Interviewer: The target is an HTH gntR-type domain-containing protein from Dactylosporangium, and the sequence shown may be one domain of it.
Target sequence: MLTMAPAKYQDVADELRRRIVTRAFPPGSSLPSEHDIAAAFNCKRDTVRAAIAELVREGLLCTARGRTACVRAPLEKSVVILPAGAEVNARPASRPEADAHGWSPGLPVFEISRPGFPPLVYPAEAYTLTTATD
Starting binder: SGKVKELLEKMKELLEKNEEVKEEVKKVVENAEKKRSKLTSELLVSAFFPGLHQVAFKNEELLEIISEMFSTMNHKEAIEFFDALLEELKKMN

Computed backbone of the complex, before any changes:
């Protein structure tokens, strides 16, 4: 277990996250280059890449072409208003589902069902689920 | 079927006043119709209904219609709605 390396990239990730959350890096803006970030934190570029990868995994950053990471703009997801009695199962898309819709293999989906209506499947990245009542 | 007629009329009014939404709804309905011969009735609903939610991203009135359908219809009523909507879209062009 190498605690020094994880702590160091976490320090970079924590500070970048703070700047994203506080809008010092506004939504949609590009981060400084990995070189500039590494210089600012006095660390190796591999440490910066690990920090950026963590923030991409958290959904705070995205990469368009694999160059400079950008702060993810707030995505407006489509809404499904859950009817009374609905059940939701989060699962990976099956292979037939992914092929039929052109989705990435194993894309996370919400499967929504209720009595009297067939199961419906929604990509979790594109939909927010909410309730209609109360 | 009274609910189907009510919601179909609301849908028609929306589509007549919003060409962008009409074209997107038309794409969803026509794509599902192309697959119809290979689908059970339940699979037909599963083929078109989420696509309507995708179009509703840009239109709260459409979201209200679709949400009412999802909360009040059974699958047979959803098919009845689909068939009627397909016919109305043909008339609009």
């Amino acid at each position: 277990m190498l605690t020094m390396a994880p702590a160091k990239y976490q320090d970079v990730a924590d500070e970048l996250r703070r700047r994203i959350v506080t809008r010092a890096f506004p939504p949609g803006s590009s981060l400084p280059s990995e070189h500039d970030i590494a210089a600012a934190f006095n660390c190796k570029r591999d440490t910066v890449r690990a920090a950026i990868a963590e923030l991409v995994r958290e959904g705070l950053l995205c990469t368009a072409r694999g160059r400079t990471a950008c702060v993810r703009a707030p995505l407006e997801k489509s809404v499904v208003i859950l009817p009374a009695g609905a059940e939701v199962n989060a699962r990976p898309a099956s292979r037939p589902e992914a092929d039929a819709h052109g989705w990435s293999p194993g894309l996370p989906v919400f499967e929504i069902s209720r009595p009297g209506f067939p199961p419906l499947v929604y990509p979790a990245e594109a939909y927010t689920l909410t309730t209609a009542t109360d | 079927s009274g609910k189907v007629k009510e919601l179909l009329e609301k849908m028609k009014e929306l589509l007549e006043k919003n060409e962008e939404v009409k074209e997107e709804v038309k794409k969803v309905v026509e794509n599902a119709e192309k697959k119809r011969s290979k689908l059970t009735s339940e699979l037909l609903v599963s083929a078109f209904f989420p696509g309507l939610h995708q179009v509703a991203f840009k239109n709260e009135e459409l979201l209200e219609i679709i949400s009412e359908m999802f909360s009040t219809m059974n699958h047979k009523e959803a098919i009845e709605f689909f068939d009627a909507l397909l016919e109305e879209l043909k008339k609009m062009n």
The structures and the binding outcomes discussed here are all computed by a model, and none is measured. The starting binder is the current lead. The first step is S46T + Q54N, both in the binder's helix 3. I'm worried this pair might wreck binding. Should I be?

Designer: Yes, binding is predicted to worsen by a large margin, so the lead stays as it is. In the lead, S46's side chain hydrogen-bonds to the backbone of the target's P119, and Q54 bonds to the target's Y127 through both its backbone and its side chain. The variant's pose isn't reliable enough to read new contacts from. One possible reason is that asparagine is shorter than glutamine and may not reach Y127 as well, but the two mutations can't be separated.

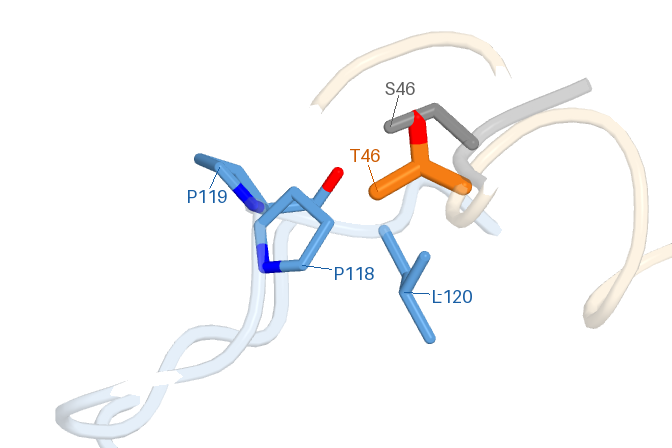
S46T laid onto the earlier design's pose, with the old side chain in gray, the new one in orange and the target's P118, P119 and L120 in blue. In every panel, a dashed line is a polar contact in that particular model; only those that persist from model to model count as bonds in the text.

Interviewer: Next is F49S + N74I, the first in helix 3 and the second in a loop. Relative to the current lead, is this variant a tighter or a looser binder?

Designer: Looser, and by a lot, according to the model. The lead carries on unchanged. F49 packs against the target's F117 and L120, while N74 only grazes R114, G116 and F117. The model gives no trustworthy placement for the double mutant. Serine is small and polar, so it probably can't replace phenylalanine's greasy surface, though N74I may contribute too.

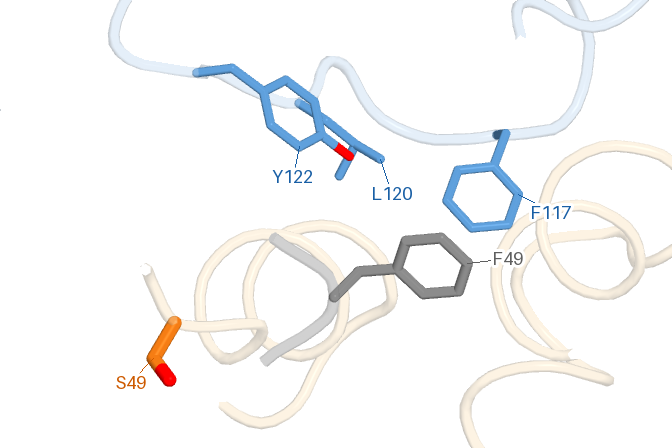
F49S laid onto the earlier design's pose, beside the target's F117, L120 and Y122.

Interviewer: The next step is E42F + H53V, again both in helix 3. Does it leave the binder binding better or worse than the current lead?

Designer: Worse, with a large predicted drop, so neither mutation is kept. E42 lies against the target's P118. H53 packs on V80, Y122 and Y127, and also hydrogen-bonds to Y122. The variant's own contacts can't be read with confidence. Valine's side chain can't hydrogen-bond, so the link to Y122 would likely go, but that doesn't clear E42F of blame.

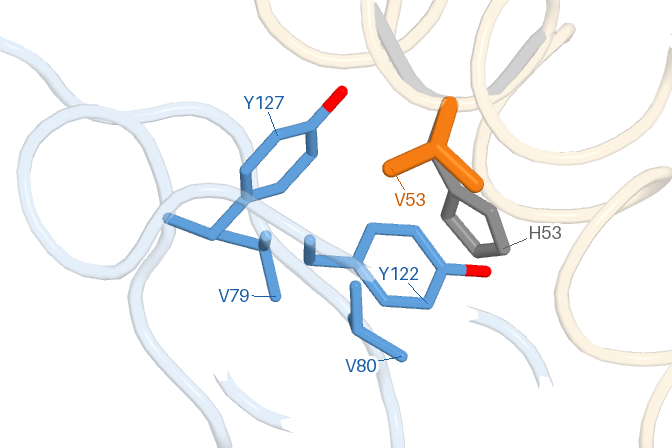
H53V laid onto the earlier design's pose, with the target's V79, V80, Y122 and Y127.

Interviewer: Now a single mutation, P50F, in the middle of helix 3. Is it bad news for binding?

Designer: No, good news: predicted binding rises by a large margin, and P50F becomes part of the current lead. The old P50 packs on the target's L120 and Y122, and its backbone hydrogen-bonds to Y127. F50 gives up L120 and that bond, but packs on H101, W103, Y122, P123 and Y127. Nearby, the binder's L39 now packs on A100, and L43 on P96 and E97. There is a price: S46 loses its bond to P119's backbone, and Q54 its backbone bond to Y127. The likely reason for the gain is that a large aromatic ring suits a patch rich in aromatic residues and proline.

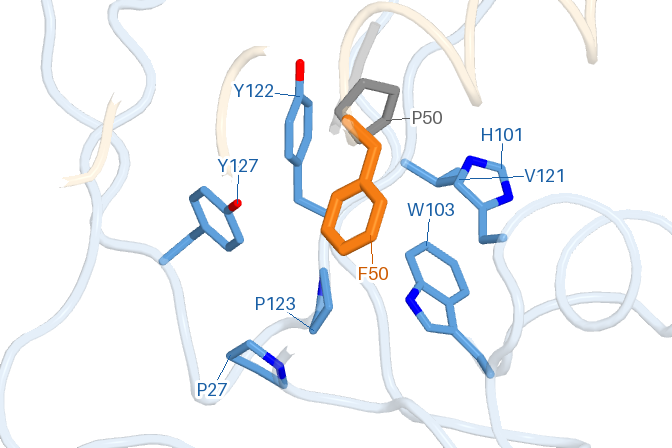
P50F, with the old binder laid onto the new pose, near the target's P27, H101, W103, V121, Y122, P123 and Y127.

Interviewer: With F50 in place, the next step is K35S + Q54D, in helices 2 and 3. Does it reduce the binder's affinity for the target?

Designer: Yes, predicted affinity falls sharply, and the lead keeps K35 and Q54. K35 sits lightly against the target's D99 and A100, and Q54 now packs on P26. No dependable pose comes back for the variant. Serine drops lysine's positive charge near the negative D99, which may hurt, but Q54D changes at the same time, so the cause stays open.

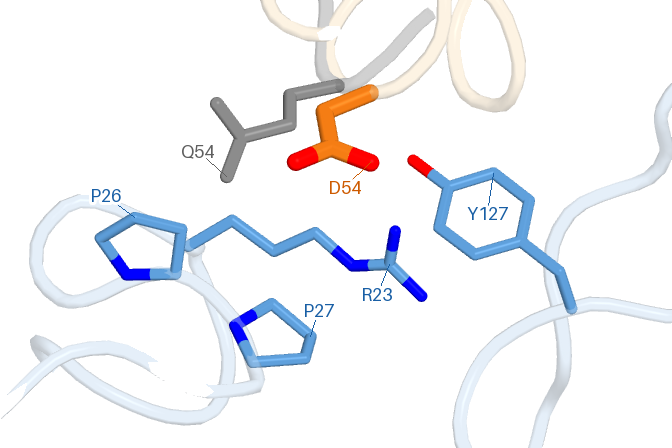
Q54D laid onto the earlier design's pose, near the target's R23, P26, P27 and Y127.

Interviewer: F49Y + F57L is next, both in helix 3. I'm worried it might wreck binding. Should I be?

Designer: Yes, the model expects much weaker binding, and the pair is dropped. F49 still packs on the target's F117 and L120, and F57 on R23, E76 and S78. The new interface is too uncertain to describe. Tyrosine brings a polar hydroxyl to a greasy contact, a plausible problem, but this step alone can't say which mutation matters.

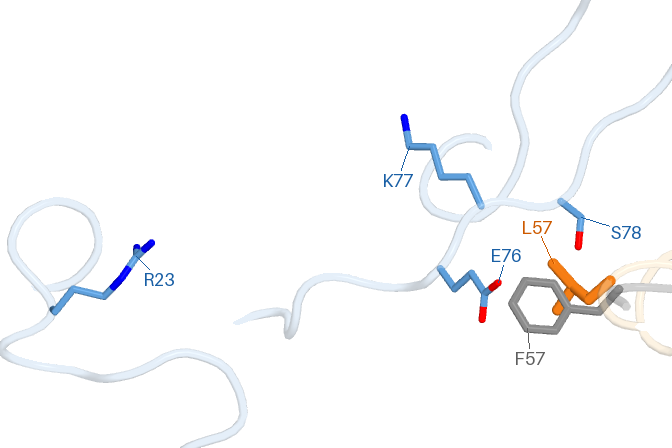
F57L, with the target's R23, E76, K77 and S78.

Interviewer: Position 57 again, with F57D + N74S. Relative to the current lead, is this variant a tighter or a looser binder?

Designer: Tighter, by a plain margin in the prediction, so both mutations join the lead. F57's packing on the target's R23, E76 and S78 gives way to a hydrogen bond between D57 and S78. S74, like N74 before it, merely brushes R114, G116 and F117. Aspartate can bond to a serine where phenylalanine's side chain can't, which may explain the gain. Still, the two mutations arrive together, so the credit is shared.

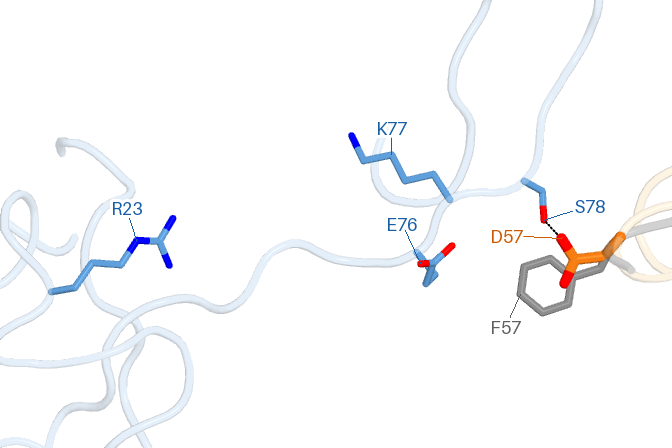
F57D, with the target's R23, E76, K77 and S78.

Interviewer: E42F returns, this time with S67L in helix 4. Does the pair leave the binder better or worse than the current lead?

Designer: Worse, and the predicted loss is large, so the lead holds. E42 packs on the target's P118, and S67 on I81. The model isn't sure how the variant sits. Leucine is bulkier than serine and may not fit against I81, but E42F could equally be the cause.

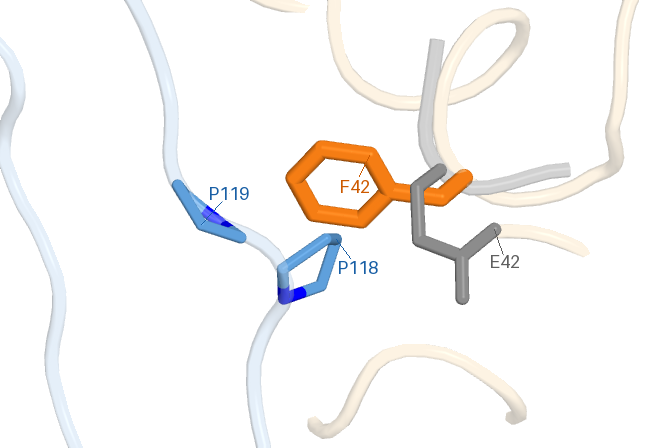
E42F laid onto the earlier design's pose, beside the target's P118 and P119.

Interviewer: Now F70V alone, in helix 4. Is it bad news for binding?

Designer: Yes, predicted binding suffers badly, and F70 stays. F70 packs on the target's P83, I112, F117 and L120, and its backbone hydrogen-bonds to R114. V70 keeps that bond and its hold on P83 and L120, but lets go of I112 and F117. Other binder residues slip as well: S46 loses L120 and its bond to V121's backbone, and H53 loses Y127. Valine is probably just too small to fill the space.

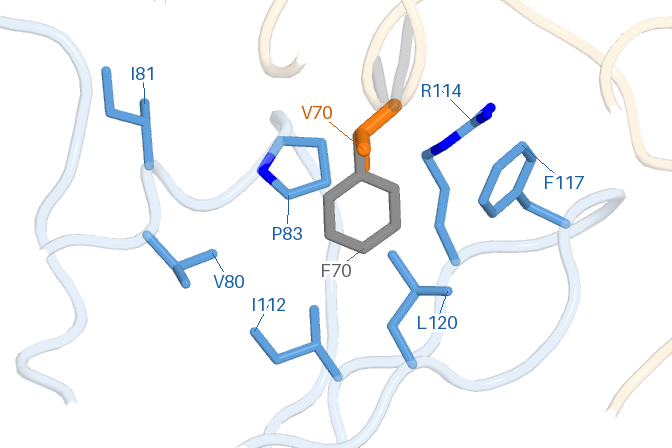
F70V, among the target's V80, I81, P83, I112, R114, F117 and L120.

Interviewer: Next is L43S + F49I, both in helix 3. Does it reduce the binder's affinity for the target?

Designer: Yes, affinity is predicted to drop a long way, and neither mutation is carried forward. L43 packs on the target's P96, E97 and A100, and F49 on F117 and L120. The variant's contacts can't be trusted. Serine offers far less greasy surface than leucine, and isoleucine has no aromatic ring, so either mutation could be costly.

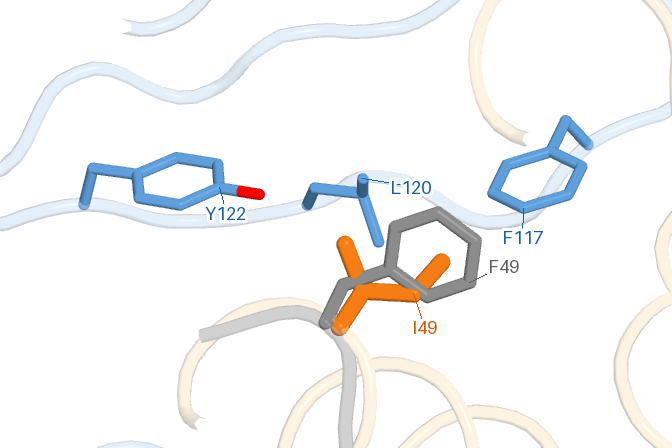
F49I laid onto the earlier design's pose, with the target's F117, L120 and Y122.

Interviewer: Back to position 70, with F70W. I'm worried it might wreck binding. Should I be?

Designer: Somewhat: binding is predicted to worsen plainly, though less than with F70V. F70 remains in the lead. W70 keeps all of F70's contacts, including the backbone bond to R114, and adds packing on the target's V80 and Y122. Meanwhile S46 loses its bond to V121's backbone, and H53 its packing on Y127. Tryptophan is larger, so it may be crowding its neighbors out of place.

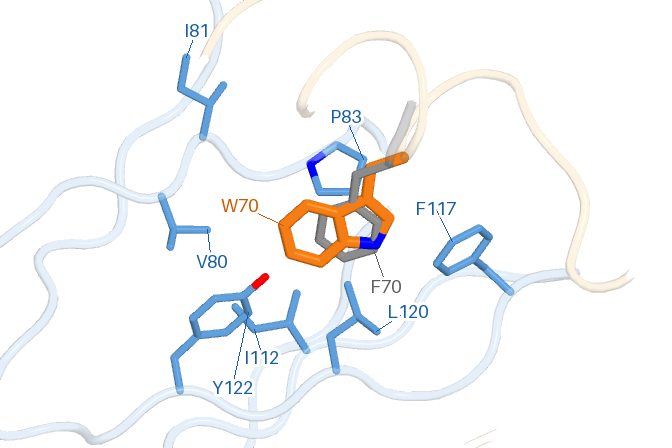
F70W, with the target's V80, I81, P83, I112, F117, L120 and Y122.

Interviewer: F49I + S74D is next, in helix 3 and the loop. Is this variant a tighter or a looser binder than the current lead?

Designer: Looser, with a large predicted loss, so F49 and S74 stay. This time the pose can be read, and I49 still packs on the target's F117 and L120. D74 stays near G116 and F117 but moves off R114, while the binder's F70 picks up R114 and S46 loses L120. These shifts don't account for so large a drop. The loss of an aromatic ring at 49 may matter, but S74D can't be ruled out.

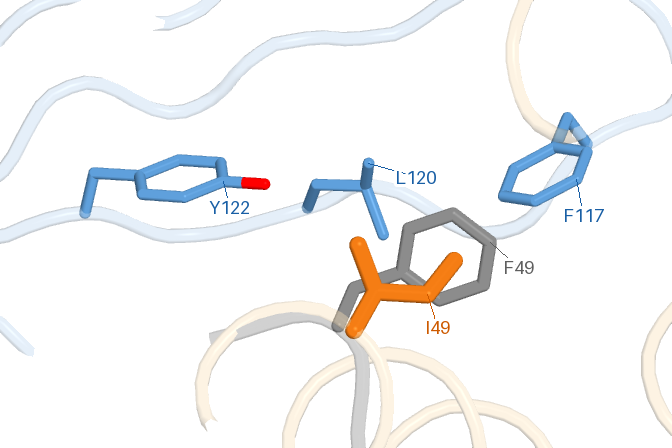
F49I, beside the target's F117, L120 and Y122.

Interviewer: Now S71Y alone, in helix 4. Does it leave the binder binding better or worse than the current lead?

Designer: Worse, by a wide predicted margin, and S71 is kept. S71 makes only light contact with the target's P83 and R114. With tyrosine there, the model no longer settles on a reliable pose. Tyrosine is far bulkier than serine, so there may be no room for it.

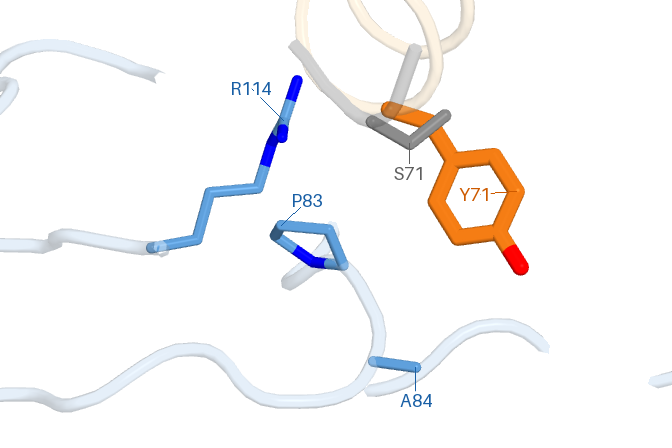
S71Y, near the target's P83, A84 and R114.

Interviewer: The next step is V45Y + F49R, both in helix 3. Is it bad news for binding?

Designer: Yes, the prediction is much weaker binding, and the lead is unchanged. V45 packs on the target's F117 and P118, and F49 on F117 and L120. Nothing firm can be said about the variant's contacts. Arginine puts a positive charge where the target offers greasy side chains, a likely handicap, though V45Y may add to it.

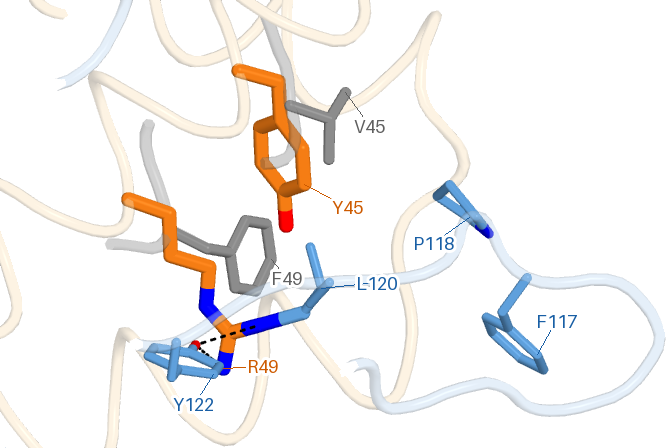
V45Y + F49R, with the target's F117, P118, L120 and Y122.

Interviewer: F70L is next, another single mutation at position 70. Does it reduce the binder's affinity for the target?

Designer: Yes, affinity is predicted to decrease plainly, though not as steeply as with F70V. F70 stays. L70 still packs on the target's P83, F117 and L120 and keeps the backbone bond to R114, but it loses I112. Leucine is greasy yet smaller than phenylalanine, so it probably fills the space only in part.

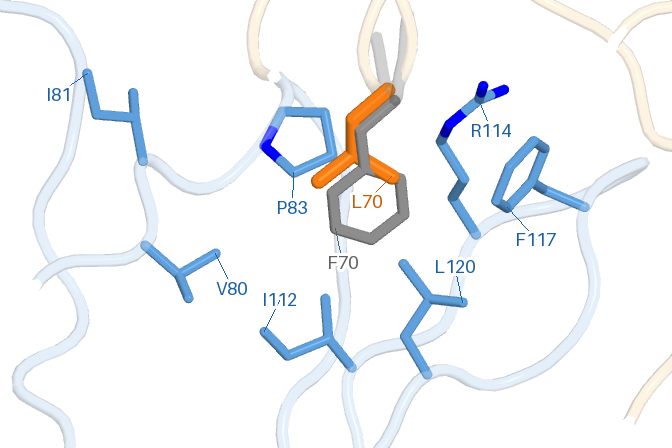
F70L, with the target's V80, I81, P83, I112, R114, F117 and L120.

Interviewer: Next comes E42Y + L63V, in helices 3 and 4. I'm worried it might wreck binding. Should I be?

Designer: Yes, a large loss is predicted, and both mutations are left behind. E42 packs on the target's P118, and L63 on I81. The variant has no pose worth interpreting. Valine is shorter than leucine and may reach I81 less well, but E42Y is an equally open suspect.

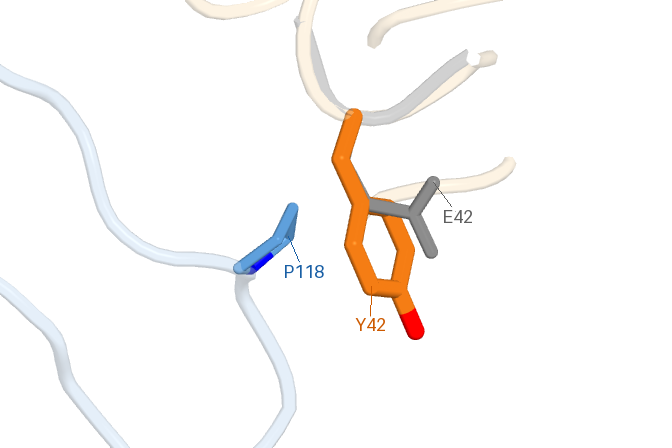
E42Y, beside the target's P118.

Interviewer: Now Q54L + M73D, in helix 3 and a loop. Relative to the current lead, tighter or looser?

Designer: Looser, by a large predicted margin, so the lead stands. Q54 just touches the target's Y127, and M73's backbone hydrogen-bonds to R114. The variant's placement is unclear. These contacts don't explain the result: Q54 has little to lose, and M73's bond doesn't come from its side chain.

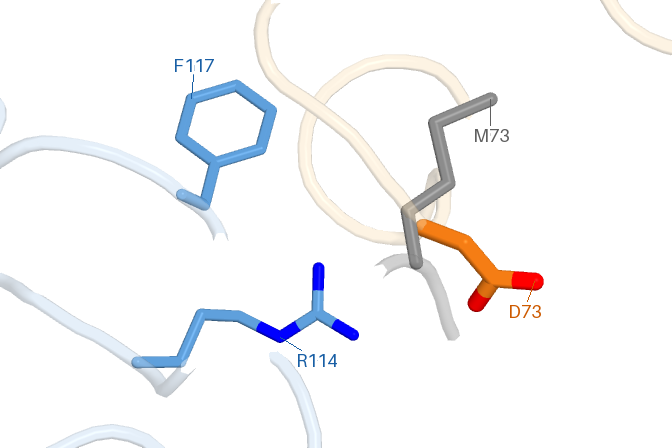
M73D, near the target's R114 and F117.

Interviewer: F49Y comes back, now by itself. Does it leave the binder better or worse than the current lead?

Designer: Worse, and the predicted drop is large even without a partner mutation. F49 remains. Y49 still packs on the target's F117 and L120, but the binder loses contacts elsewhere: L43 with A100, V45 with P118, and H75's backbone bond to G116's backbone. The added hydroxyl is probably unwelcome on this greasy surface, and the damage seems to spread beyond position 49.

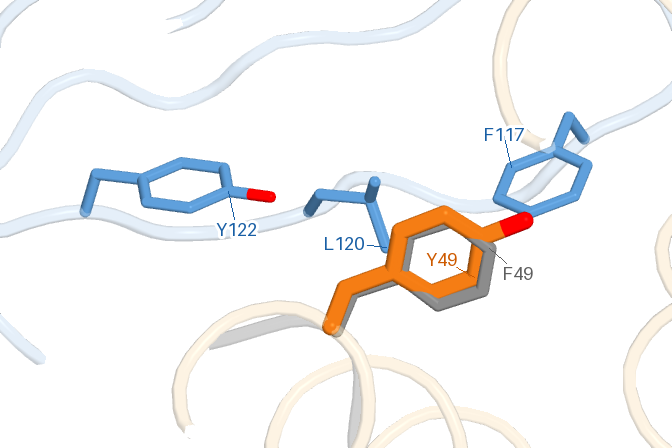
F49Y, with the target's F117, L120 and Y122.

Interviewer: Which design is the overall best, then?

Designer: The one carrying P50F + F57D + N74S, predicted to bind far better than the starting binder.
Final binder: SGKVKELLEKMKELLEKNEEVKEEVKKVVENAEKKRSKLTSELLVSAFFFGLHQVADKNEELLEIISEMFSTMSHKEAIEFFDALLEELKKMN

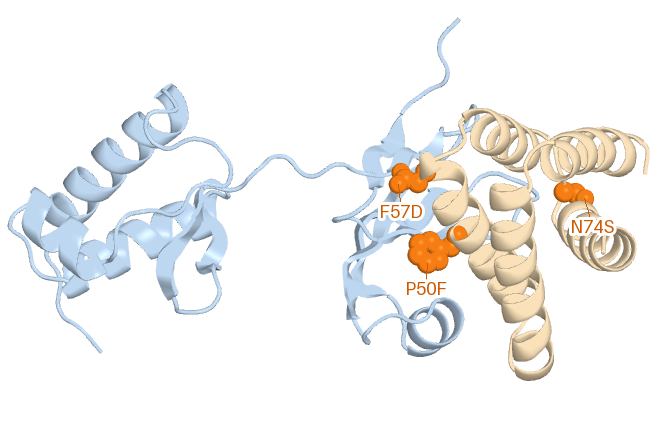
The whole final complex, with the target in pale blue, the binder in pale orange and the side chains that differ from the start as orange spheres.

Interviewer: What does this target want from a binder?

Designer: The predictions favor a greasy, aromatic face on helix 3, backed by helix 4. Position 50 wants a large aromatic: phenylalanine packs on the target's H101, W103, Y122, P123 and Y127, and that gain comes from a single mutation. Position 49 wants phenylalanine against F117 and L120. Tyrosine fails there alone, while serine, isoleucine and arginine fail only in pairs, so the case against those three is less certain.

Position 70 also wants phenylalanine. Valine, leucine and tryptophan are each tested alone and each predicted to be worse, valine most of all, so size seems to matter in both directions.

Around that core, L43, V45 and L63 supply greasy contacts, and S46 and H53 add hydrogen bonds. Every mutation tried at these positions comes in a losing pair, so keeping them is the cautious choice rather than a proven need. The same goes for E42, Q54 and S67. At 57, aspartate bonding to S78 looks favorable, but it shares its credit with N74S.

What to avoid is clearer: polar or charged groups facing F117 and L120, a side chain at 70 that is too small or too large, and bulk at 71, where tyrosine alone is predicted to cost a great deal. A contact that survives on paper isn't enough either, since Y49 keeps its packing and still loses badly.